# Editing an antibody Fv against a LysR-type helix-turn-helix protein

A largely helical surface that mixes aromatic rings with charged side chains poses a double problem: a binder must cover the nonpolar groups without leaving nearby charges and backbone groups deprived of water or a partner. Such a site is found on this target, an HTH lysR-type domain-containing protein from Burkholderiales. The binder is an antibody Fv. All structures and outcomes described here are computational predictions, and none has been confirmed by experiment.

Target sequence: MSPGFSYRHLYYFWVVAKEGGMARAAERLGMAVQTVSTQVRELERSLGYALLKPAGRGVVLTDAGLAAMRQAEQIFQRACQKFCV

Starting design: VH: QVQLQESGPGLVKPSETLSLTCTVSGGSSSNLYWSWVRQPPGKGLEWIGYISDSGNTNYNPSLKSRLTISVDMSKSQFSLTLSSATAADTAVYYCARIMPEGLGPTMEYWGQGTLVTVSS VL: DIVMTQSPLSLPVTPGEPASISCRSSQSLQLLDGFYLLAWYLQKPGQSPQLLIYLADLRASGVPDRFSGSGSGTDFTLKISRVEAEDVGVYYCMQALQPPYTFGQGTRLEIK

The two are predicted to dock like this:
């Protein structure tokens, strides 16, 4: 069964969460901020949950965002460990 | 930002141990991986190995029997030793930081490199 | 070992014109659907290598948008839309999928 989301959308969300904001993630990815934001919104649409919420001038993870971040870390950080042995 | 600098003797005699240290400054993250790469003069790049902040290593099999990579987090340093040096080990040695976002050992920040010559 | 083969090995280019460098791997570099562990580096004369592209198509921080990567499976391409004098150097592809991690033999880009 295919996942209900794009691995690419999850990857962009993972970078946003690690950087702590859309602008920092966009700079890291060499992408426009609006493009990064669109990719994260597509993930939220596919999952049916908001993953980010406003916090001052930036964003923080929702409860669903924390769960998605844990899943993203398992998928993406473990890839290196899987192939680096 | 993050800066890496290689240091160590530029001349090593055959059969002796090649030893280098990479000093890291400007970084703040934990759970990172650090790599060594070498380049013989006028030739291409060869991956040597990497080490994590917790001491987990992976070595190029072609060098594994002679190679030790270690890390000292209290000094922000990681080190390379290559025993039984030969002329084939003459190269510019680079240290580098592996970027987690690359999902494999893609090296984002590189030191300036240091030439090590193995010669009588 | 995964062998990385680059072509051409020497690439003279007129300033302002495009350039294209090919890299082929002896086996697939796929990690996940849509993820290929292929990086491109530039080594300018007298300098350390610098990362240009990772995951086959993502630009590293600070890399101009005239650089783009593409490809999948075993065939990858680096393109420079308009070559500038500062782009001179040796370009290396690298596979980051499995040890030993290996580089292509390099493509020397020169201004003619």
């Amino acid at each position: 069964m295919s996942p209900g989301f794009s691995y690419r959308h999850l990857y962009y969300f993972w970078v946003v969460a690690k950087e702590g904001g859309m602008a920092r993630a966009a700079e890291r990815l060499g992408m426009a901020v609006q493009t990064v934001s669109t990719q994260v919104r597509e993930l939220e649409r596919s999952l049916g949950y908001a993953l980010l919420k406003p916090a001052g001038r930036g964003v923080v993870l929702t409860d669903a965002g924390l769960a998605a971040m844990r899943q993203a870390e398992q998928i993406f950080q473990r890839a290196c460990q899987k192939f680096c042995v | 930002q993050v800066q890496l600098q290689e240091s160590g003797p530029g001349l090593v005699k055959p059969s002796e141990t090649l030893s280098l240290t990479c000093t890291v400054s400007g970084g703040s993250s934990s759970n990172l991986y650090w790599s060594w790469v070498r380049q013989p003069p006028g030739k291409g790049l060869e991956w040597i190995g990497y080490i994590s902040d917790s001491g987990n290593t992976n070595y190029n099999p072609s060098l594994k029997s002679r190679l030790t990579i270690s890390v000292d987090m209290s000094k922000s340093q990681f080190s390379l030793t290559l025993s039984s040096a030969t002329a084939a080990d003459t190269a510019v040695y680079y240290c580098a930081r592996i970027m987690p976002e690359g999902l494999g050992p893609t090296m984002e920040y590189w030191g300036q490199g240091t030439l090590v010559t193995v010669s009588s | 070992d995964i062998v990385m083969t680059q072509s051409p090995l020497s690439l003279p280019v007129t300033p302002g014109e495009p350039a294209s460098i090919s890299c082929r791997s002896s086996q697939s570099l796929q990690l996940l659907d849509g993820f290929y562990l292929l990086a491109w580096y530039l080594q300018k004369p007298g300098q350390s290598p610098q990362l240009l592209i990772y995951l086959a198509d993502l630009r590293a921080s600070g890399v101009p948008d005239r650089f783009s990567g593409s490809g999948s499976g075993t065939d990858f391409t680096l393109k420079i839309s308009r070559v500038e004098a500062e782009d001179v150097g040796v370009y290396y592809c690298m596979q980051a999928l499995q040890p030993p991690y290996t580089f292509g033999q390099g493509t020397r880009l020169e201004i003619k």

Numbering is sequential along each chain and follows no antibody scheme. Binder residues are labelled heavy or light, and unlabelled residues belong to the target. Each variant is made from, and compared with, the best design so far, called the incumbent.

## Light Asp33→Asn

Light Asp33, in CDR-L1, only grazes target Tyr7. With asparagine in its place, the variant and the incumbent are predicted to bind about equally.

The amide remains at the margin of Tyr7, while heavy Tyr33 gains packing against Cys84. The charge at this peripheral position probably matters little. The edit is not kept.

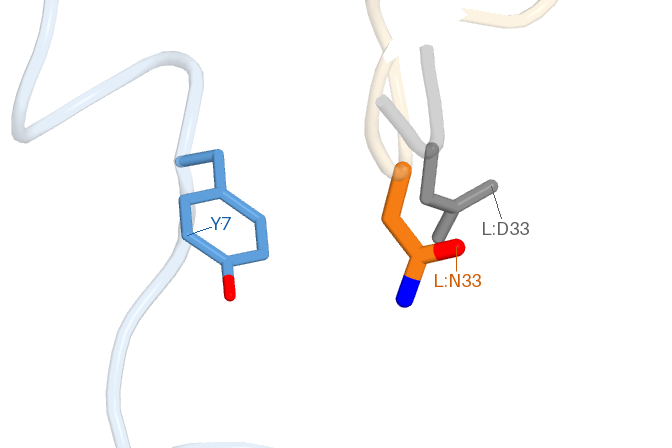
Light Asp33→Asn beside target Tyr7, with the old side chain in gray, the new one in orange and the target in blue. Dashes in these pictures mark polar contacts in a single prediction; the text counts only contacts that most of the models share.

## Heavy Glu101→Tyr and heavy Leu103→Gly

Both edits lie in CDR-H3. Heavy Glu101 forms a salt bridge with Arg28 and a backbone hydrogen bond to Tyr11, packs against Lys18 and Arg28, and sits near the like charge of Glu19. Heavy Leu103 nestles among Tyr11, Trp14 and Phe76. Swapping in the pair is expected to leave an about equally good binder.

The pose shifts. The tyrosine keeps the backbone bond, lies against Trp14, Val15, Lys18 and Glu19, and hydrogen-bonds to Glu19. The glycine merely brushes Lys82 and Phe83. The tyrosine's gains may offset the lost salt bridge and leucine packing. Neither edit is retained.

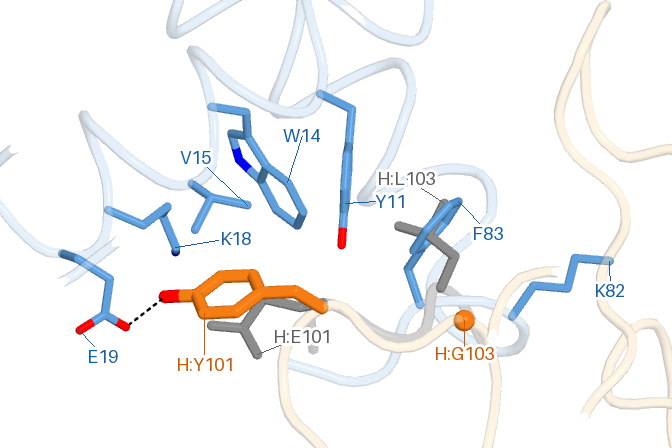
Heavy Glu101→Tyr and heavy Leu103→Gly with target Tyr11, Trp14, Val15, Lys18, Glu19, Lys82 and Phe83.

## Light Asp33→Asn and light Arg59→Glu

The edit beside Tyr7 returns with a charge reversal in CDR-L2, where light Arg59 hydrogen-bonds to the Gly30 backbone. Carrying both, the modelled complex appears about as stable as the incumbent.

The asparagine still skims Tyr7, the glutamate only just reaches Leu29, and heavy Glu101 stops packing against Lys18. The lost bond to Gly30 thus seems dispensable. The incumbent stands.

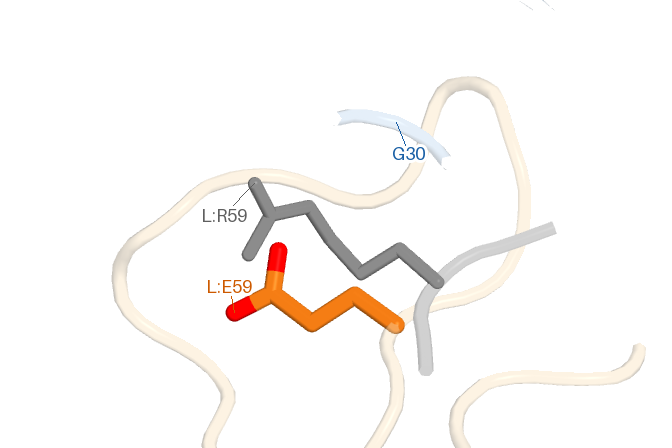
Light Arg59→Glu with target Gly30.

## Heavy Leu103→Ser

This edit replaces the CDR-H3 leucine that contacts Tyr11, Trp14 and Phe76. The variant is predicted to bind less avidly than the incumbent.

Serine makes only glancing contact with Phe76 and Ala79, and heavy Glu101 loses its packing against Lys18. A small polar group probably leaves the aromatic cluster poorly covered. The earlier glycine also gives up this packing, but comes with a tyrosine and a shifted pose that may compensate. The leucine stays.

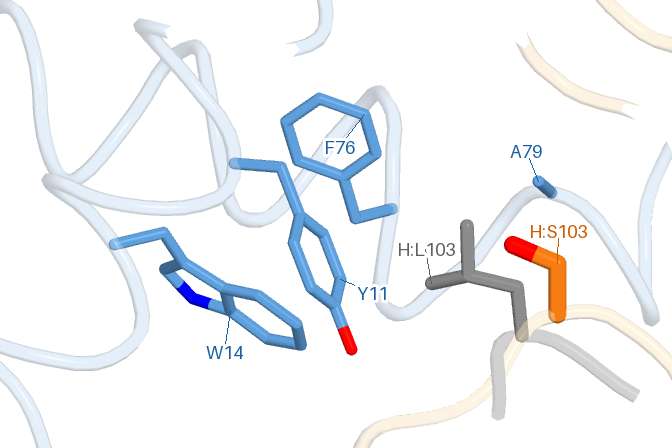
Heavy Leu103→Ser with target Tyr11, Trp14, Phe76 and Ala79.

## Light Leu32→Tyr and light Ser61→Gly

Light Leu32, in CDR-L1, rests against Phe76, while light Ser61, in CDR-L2, scarcely meets Glu27 and Arg28. Introducing both edits keeps the predicted affinity about level.

The tyrosine spans Tyr7, Ile75 and Phe76 and hydrogen-bonds to the Ile75 backbone. The glycine has no lasting contact, and heavy Glu101 again releases Lys18. The contacts do not explain why the broader CDR-L1 footprint brings no net gain. Both edits are dropped.

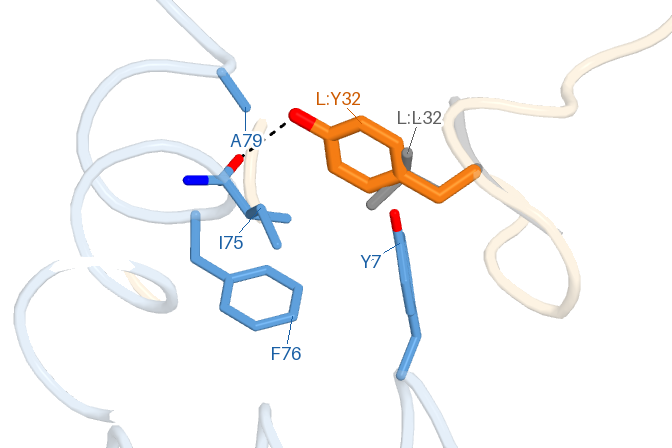
Light Leu32→Tyr with target Tyr7, Ile75, Phe76 and Ala79.

## Heavy Gly102→Arg and light Tyr101→Val

Heavy Gly102, in CDR-H3, has no consistent target contact, and light Tyr101, in CDR-L3, just grazes Cys84. Where both edits are made, the computed affinity climbs.

In a shifted pose, the arginine hydrogen-bonds to the Arg28 backbone despite their like charges. The valine packs against Phe83, as do heavy Pro105 and heavy Tyr50, the latter also bonding to its backbone. Heavy Arg97 no longer lies close to Arg28, and light Leu58 leaves Tyr11. The smaller valine may make room for Phe83 while the arginine anchors the loop, but their contributions cannot be separated. This variant becomes the incumbent.

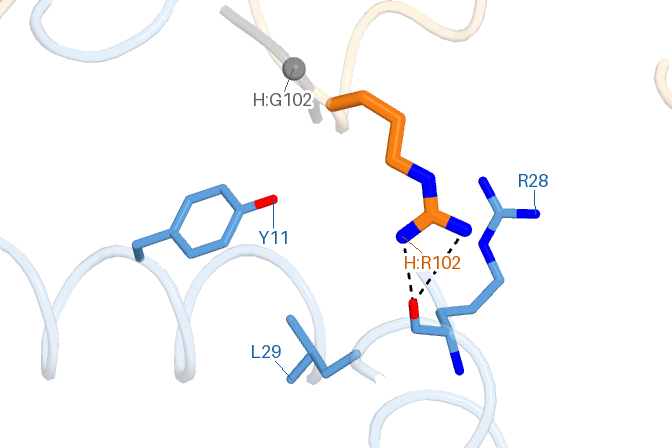
Heavy Gly102→Arg with target Tyr11, Arg28 and Leu29.

## Heavy Leu103→Ile and light Tyr54→Leu

Heavy Leu103 still contacts Tyr11, Trp14 and Phe76, and the framework residue light Tyr54 hydrogen-bonds to the Arg28 backbone. Set against the incumbent, the doubly edited variant is predicted to bind more weakly.

The isoleucine retains only Phe76, and light Leu54 makes no persistent contact. Among other adjustments, heavy Arg97 again approaches Arg28. Branching nearer the backbone may suit the aromatic cluster poorly, although the missing hydrogen bond could equally be responsible. Neither edit is carried forward.

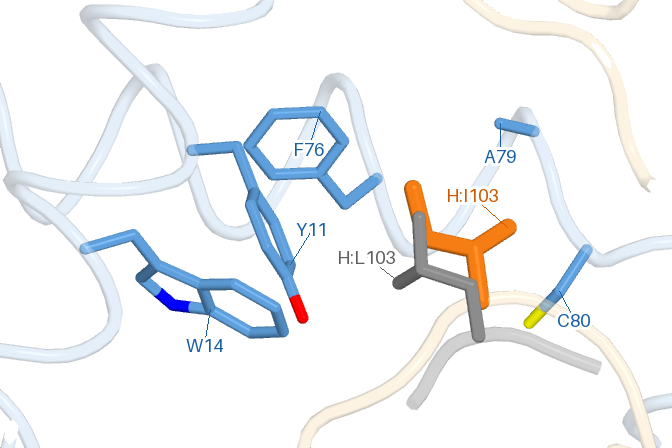
Heavy Leu103→Ile with target Tyr11, Trp14, Phe76, Ala79 and Cys80.

## Light Leu31→Tyr and light Phe35→Leu

In CDR-L1, light Leu31 touches Ala79, and light Phe35 lies against Tyr7, Arg8, Tyr11 and Phe76. Swapping in both edits is expected to make the Fv a stronger binder.

The tyrosine hydrogen-bonds to the backbone of Ile75 and Ala79 and packs along Arg78 and Ala79. The leucine keeps the phenylalanine's partners except Tyr11. Light Leu32 trades Ile75 and Phe76 for Tyr7, heavy Asn58 meets Phe83, and light Gln98 loses a bond to Lys82. Polar anchoring on the helix and reduced bulk nearby may together seat the loop better. Both edits enter the incumbent.

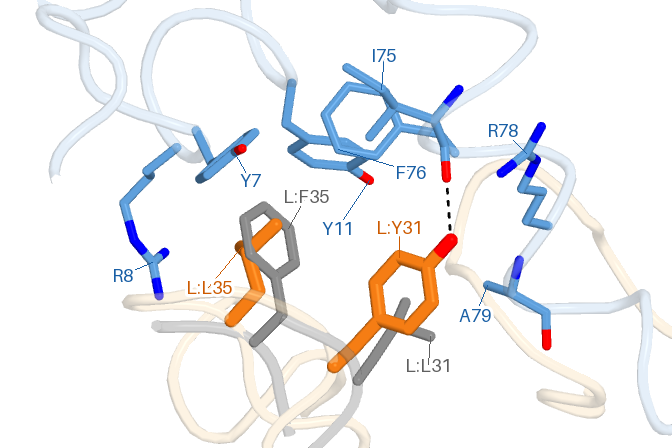
Light Leu31→Tyr and light Phe35→Leu with target Tyr7, Arg8, Tyr11, Ile75, Phe76, Arg78 and Ala79.

## Light Leu97→Asp

Light Leu97, in CDR-L3, sits at the fringe of Lys82 and Phe83. With aspartate here, the modelled complex appears roughly as stable as the incumbent.

The aspartate forms a salt bridge and a backbone hydrogen bond with Lys82, while light Pro99 loses its packing against that lysine. The ion pair may only repay the cost of displacing water and losing that packing. The edit is set aside.

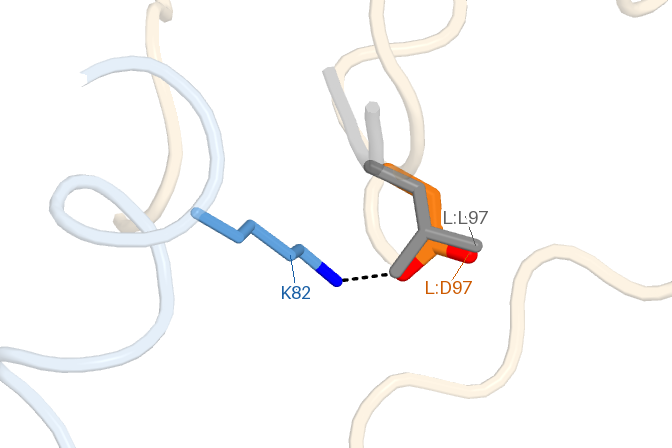
Light Leu97→Asp with target Lys82.

## Light Leu97→Val

The same leucine, marginal to Lys82 and Phe83, now becomes a shorter nonpolar residue. The variant is predicted to bind about as well as the incumbent.

Valine also makes the backbone bond to Lys82, without a salt bridge. Since leucine, aspartate and valine fare alike, this side chain seems to contribute little. The incumbent is unchanged.

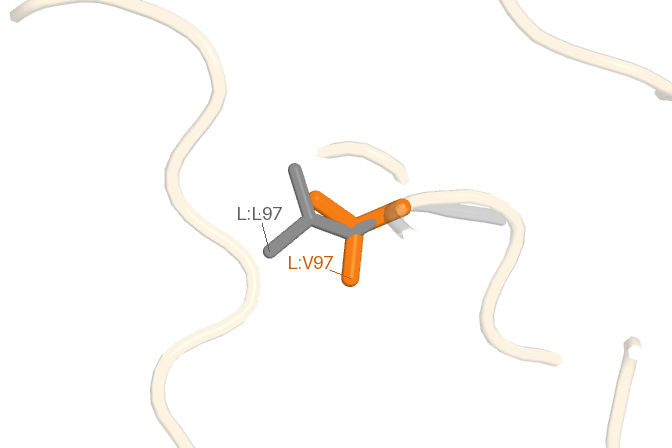
Light Leu97→Val, with no target residue near enough to be drawn.

## Light Tyr31→Lys and light Leu32→Asn

Light Tyr31 bonds to the backbone of Ile75 and Ala79 and lies along Arg78 and Ala79, while light Leu32 contacts Tyr7. Introducing these edits sharply lowers the predicted affinity.

No reliable binding arrangement emerges, so new contacts cannot be assigned. Plausibly the pair removes nonpolar surface that the loop needs, and the lysine may also be repelled by Arg78. Both edits are discarded.

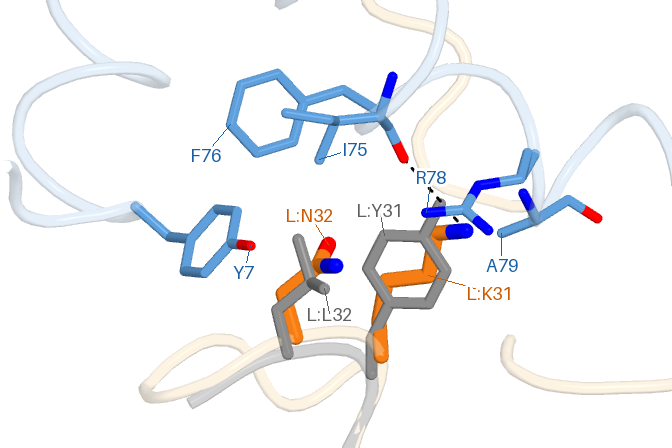
Light Tyr31→Lys and light Leu32→Asn with target Tyr7, Ile75, Phe76, Arg78 and Ala79.

## Light Asp33→Glu

This edit lengthens the acidic CDR-L1 side chain that skims Tyr7. Where it is made, the computed affinity is essentially preserved.

Glutamate touches Ser2 and Tyr7 only faintly. As with asparagine, the position appears too peripheral for a conservative change to matter. Aspartate remains.

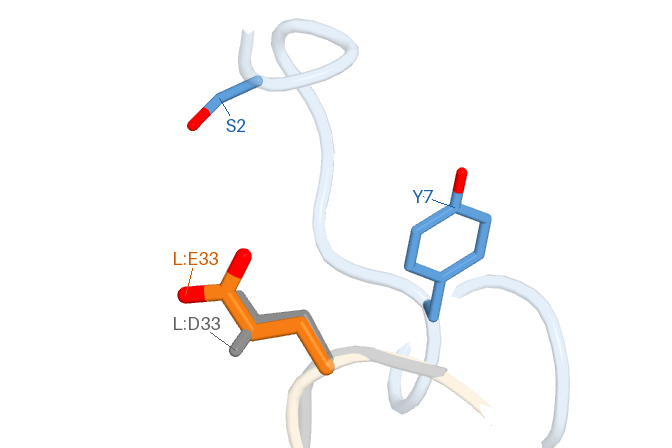
Light Asp33→Glu with target Ser2 and Tyr7.

## Light Tyr31→Met and light Leu35→Tyr

Light Tyr31 engages Ile75, Arg78 and Ala79, and light Leu35 packs against Tyr7, Arg8 and Phe76. Compared with the incumbent, the variant carrying both edits is predicted to bind far more weakly.

Methionine keeps only the packing against Ala79. The new tyrosine retains the leucine's partners and adds Tyr11 and a bond to the Tyr7 backbone. However, heavy Glu101 loses its backbone bond to Tyr11, heavy Arg102 loses its bond to Arg28, and heavy Arg97 nears that like charge. The cost may come from the lost helix anchor, from a larger ring unsettling CDR-H3, or from both. The incumbent holds.

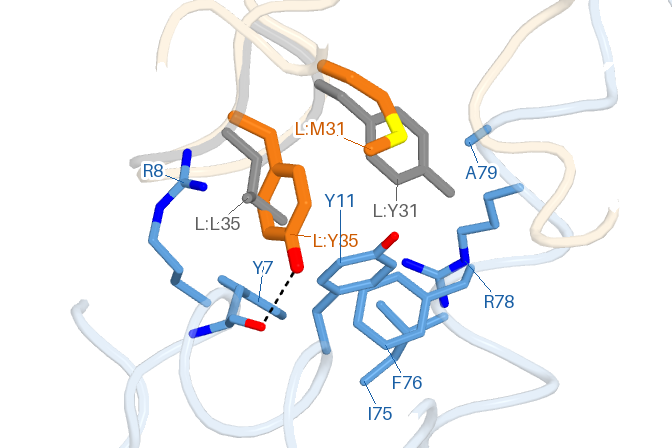
Light Tyr31→Met and light Leu35→Tyr with target Tyr7, Arg8, Tyr11, Ile75, Phe76, Arg78 and Ala79.

## Light Asp33→Asn and light Val101→Ile

Light Asp33 brushes Tyr7, and light Val101 rests against Phe83. Swapping in asparagine and isoleucine is expected to leave a weaker binder.

Both new residues keep the same partners, so the contacts offer no explanation. Because the asparagine edit alone is neutral in the starting design, isoleucine is the likelier cause, perhaps through crowding beside Phe83. Neither edit is adopted.

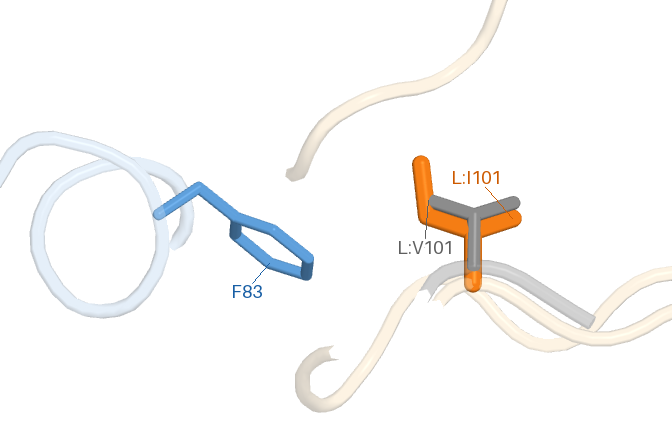
Light Val101→Ile with target Phe83.

## Heavy Asn58→His and heavy Arg102→Ile

Heavy Asn58, in CDR-H2, bonds to the Lys82 backbone and touches Phe83. Heavy Arg102 lies against Arg28 and bonds to its backbone. With both replaced, the modelled complex appears much less stable than the incumbent.

The histidine packs along Phe83, Cys84 and Val85 and bonds to the backbone of Phe83 and Cys84, while heavy Tyr50 loses its bond to Cys84. The isoleucine contacts Tyr11 instead of Arg28, and heavy Glu101 loses its Tyr11 bond and its packing against Arg28. Loosened CDR-H3 anchoring is a plausible cause, though the histidine may share responsibility. The pair is not kept.

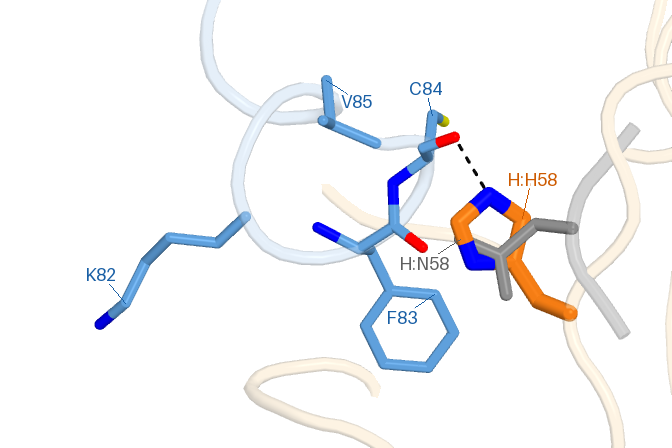
Heavy Asn58→His with target Lys82, Phe83, Cys84 and Val85.

## Heavy Tyr50→Ile

Heavy Tyr50, in CDR-H2, packs against Phe83 and Cys84 and hydrogen-bonds to their backbone. The isoleucine variant is predicted to bind more avidly than the incumbent.

Isoleucine keeps the packing without the hydrogen bonds. Heavy Tyr33 now meets Cys80, heavy Asn56 meets Cys84, and light Leu97 gains a backbone bond to Lys82. Light Tyr31 releases Arg78, and light Pro99 releases Lys82. A more compact nonpolar side chain may let the target's C-terminal segment settle closer to the heavy-chain loops. The edit is kept.

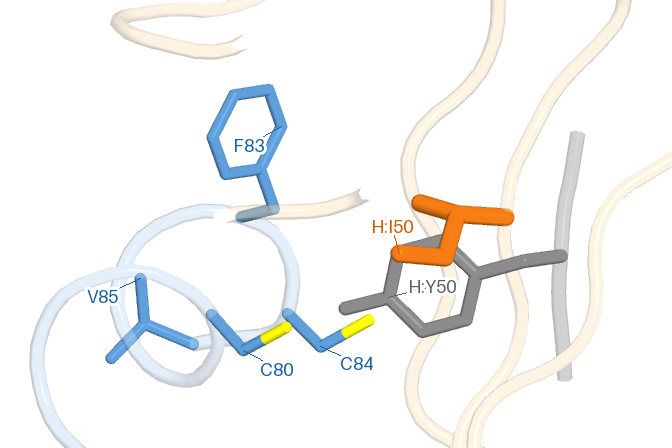
Heavy Tyr50→Ile with target Cys80, Phe83, Cys84 and Val85.

## The retained edits and the target's preferences

The best design overall combines heavy Tyr50→Ile, heavy Gly102→Arg, light Leu31→Tyr, light Phe35→Leu and light Tyr101→Val. It is predicted to bind far better than the starting design, and its interface is modelled with confidence.

Final design: VH: QVQLQESGPGLVKPSETLSLTCTVSGGSSSNLYWSWVRQPPGKGLEWIGIISDSGNTNYNPSLKSRLTISVDMSKSQFSLTLSSATAADTAVYYCARIMPERLGPTMEYWGQGTLVTVSS VL: DIVMTQSPLSLPVTPGEPASISCRSSQSLQYLDGLYLLAWYLQKPGQSPQLLIYLADLRASGVPDRFSGSGSGTDFTLKISRVEAEDVGVYYCMQALQPPVTFGQGTRLEIK

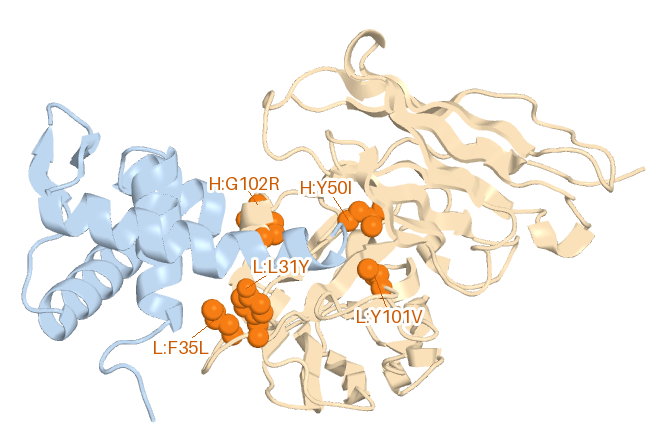
The whole final complex, with the target in pale blue, the binder in pale orange and the side chains that differ from the start as orange spheres.

Against the target's aromatic residues, the predictions favor aliphatic side chains of fitting size and shape. Heavy Leu103 covers Tyr11, Trp14 and Phe76, and light Leu35 meets Tyr7, Arg8 and Phe76. Heavy Ile50 and light Val101 gather around Phe83 with heavy Pro105 and light Pro99.

They also favor designs whose side chains hydrogen-bond to the target backbone beside these patches: light Tyr31 at Ile75 and Ala79, and heavy Arg102 at Arg28. Evidence for both comes only from paired edits. Acidic residues complete the interface, with heavy Glu101 and heavy Glu108 pairing with Arg28 and light Asp57 with Arg8, though none is tested alone.

The predictions disfavor giving up heavy Leu103's packing without compensation, paired edits that remove light Tyr31 or heavy Arg102, and probably extra bulk at light position 101. The edits tried at light positions 33, 59 and 97 bring no gain. An added hydrogen bond or salt bridge does not by itself raise predicted affinity, and around Phe83 a close nonpolar fit appears to matter more.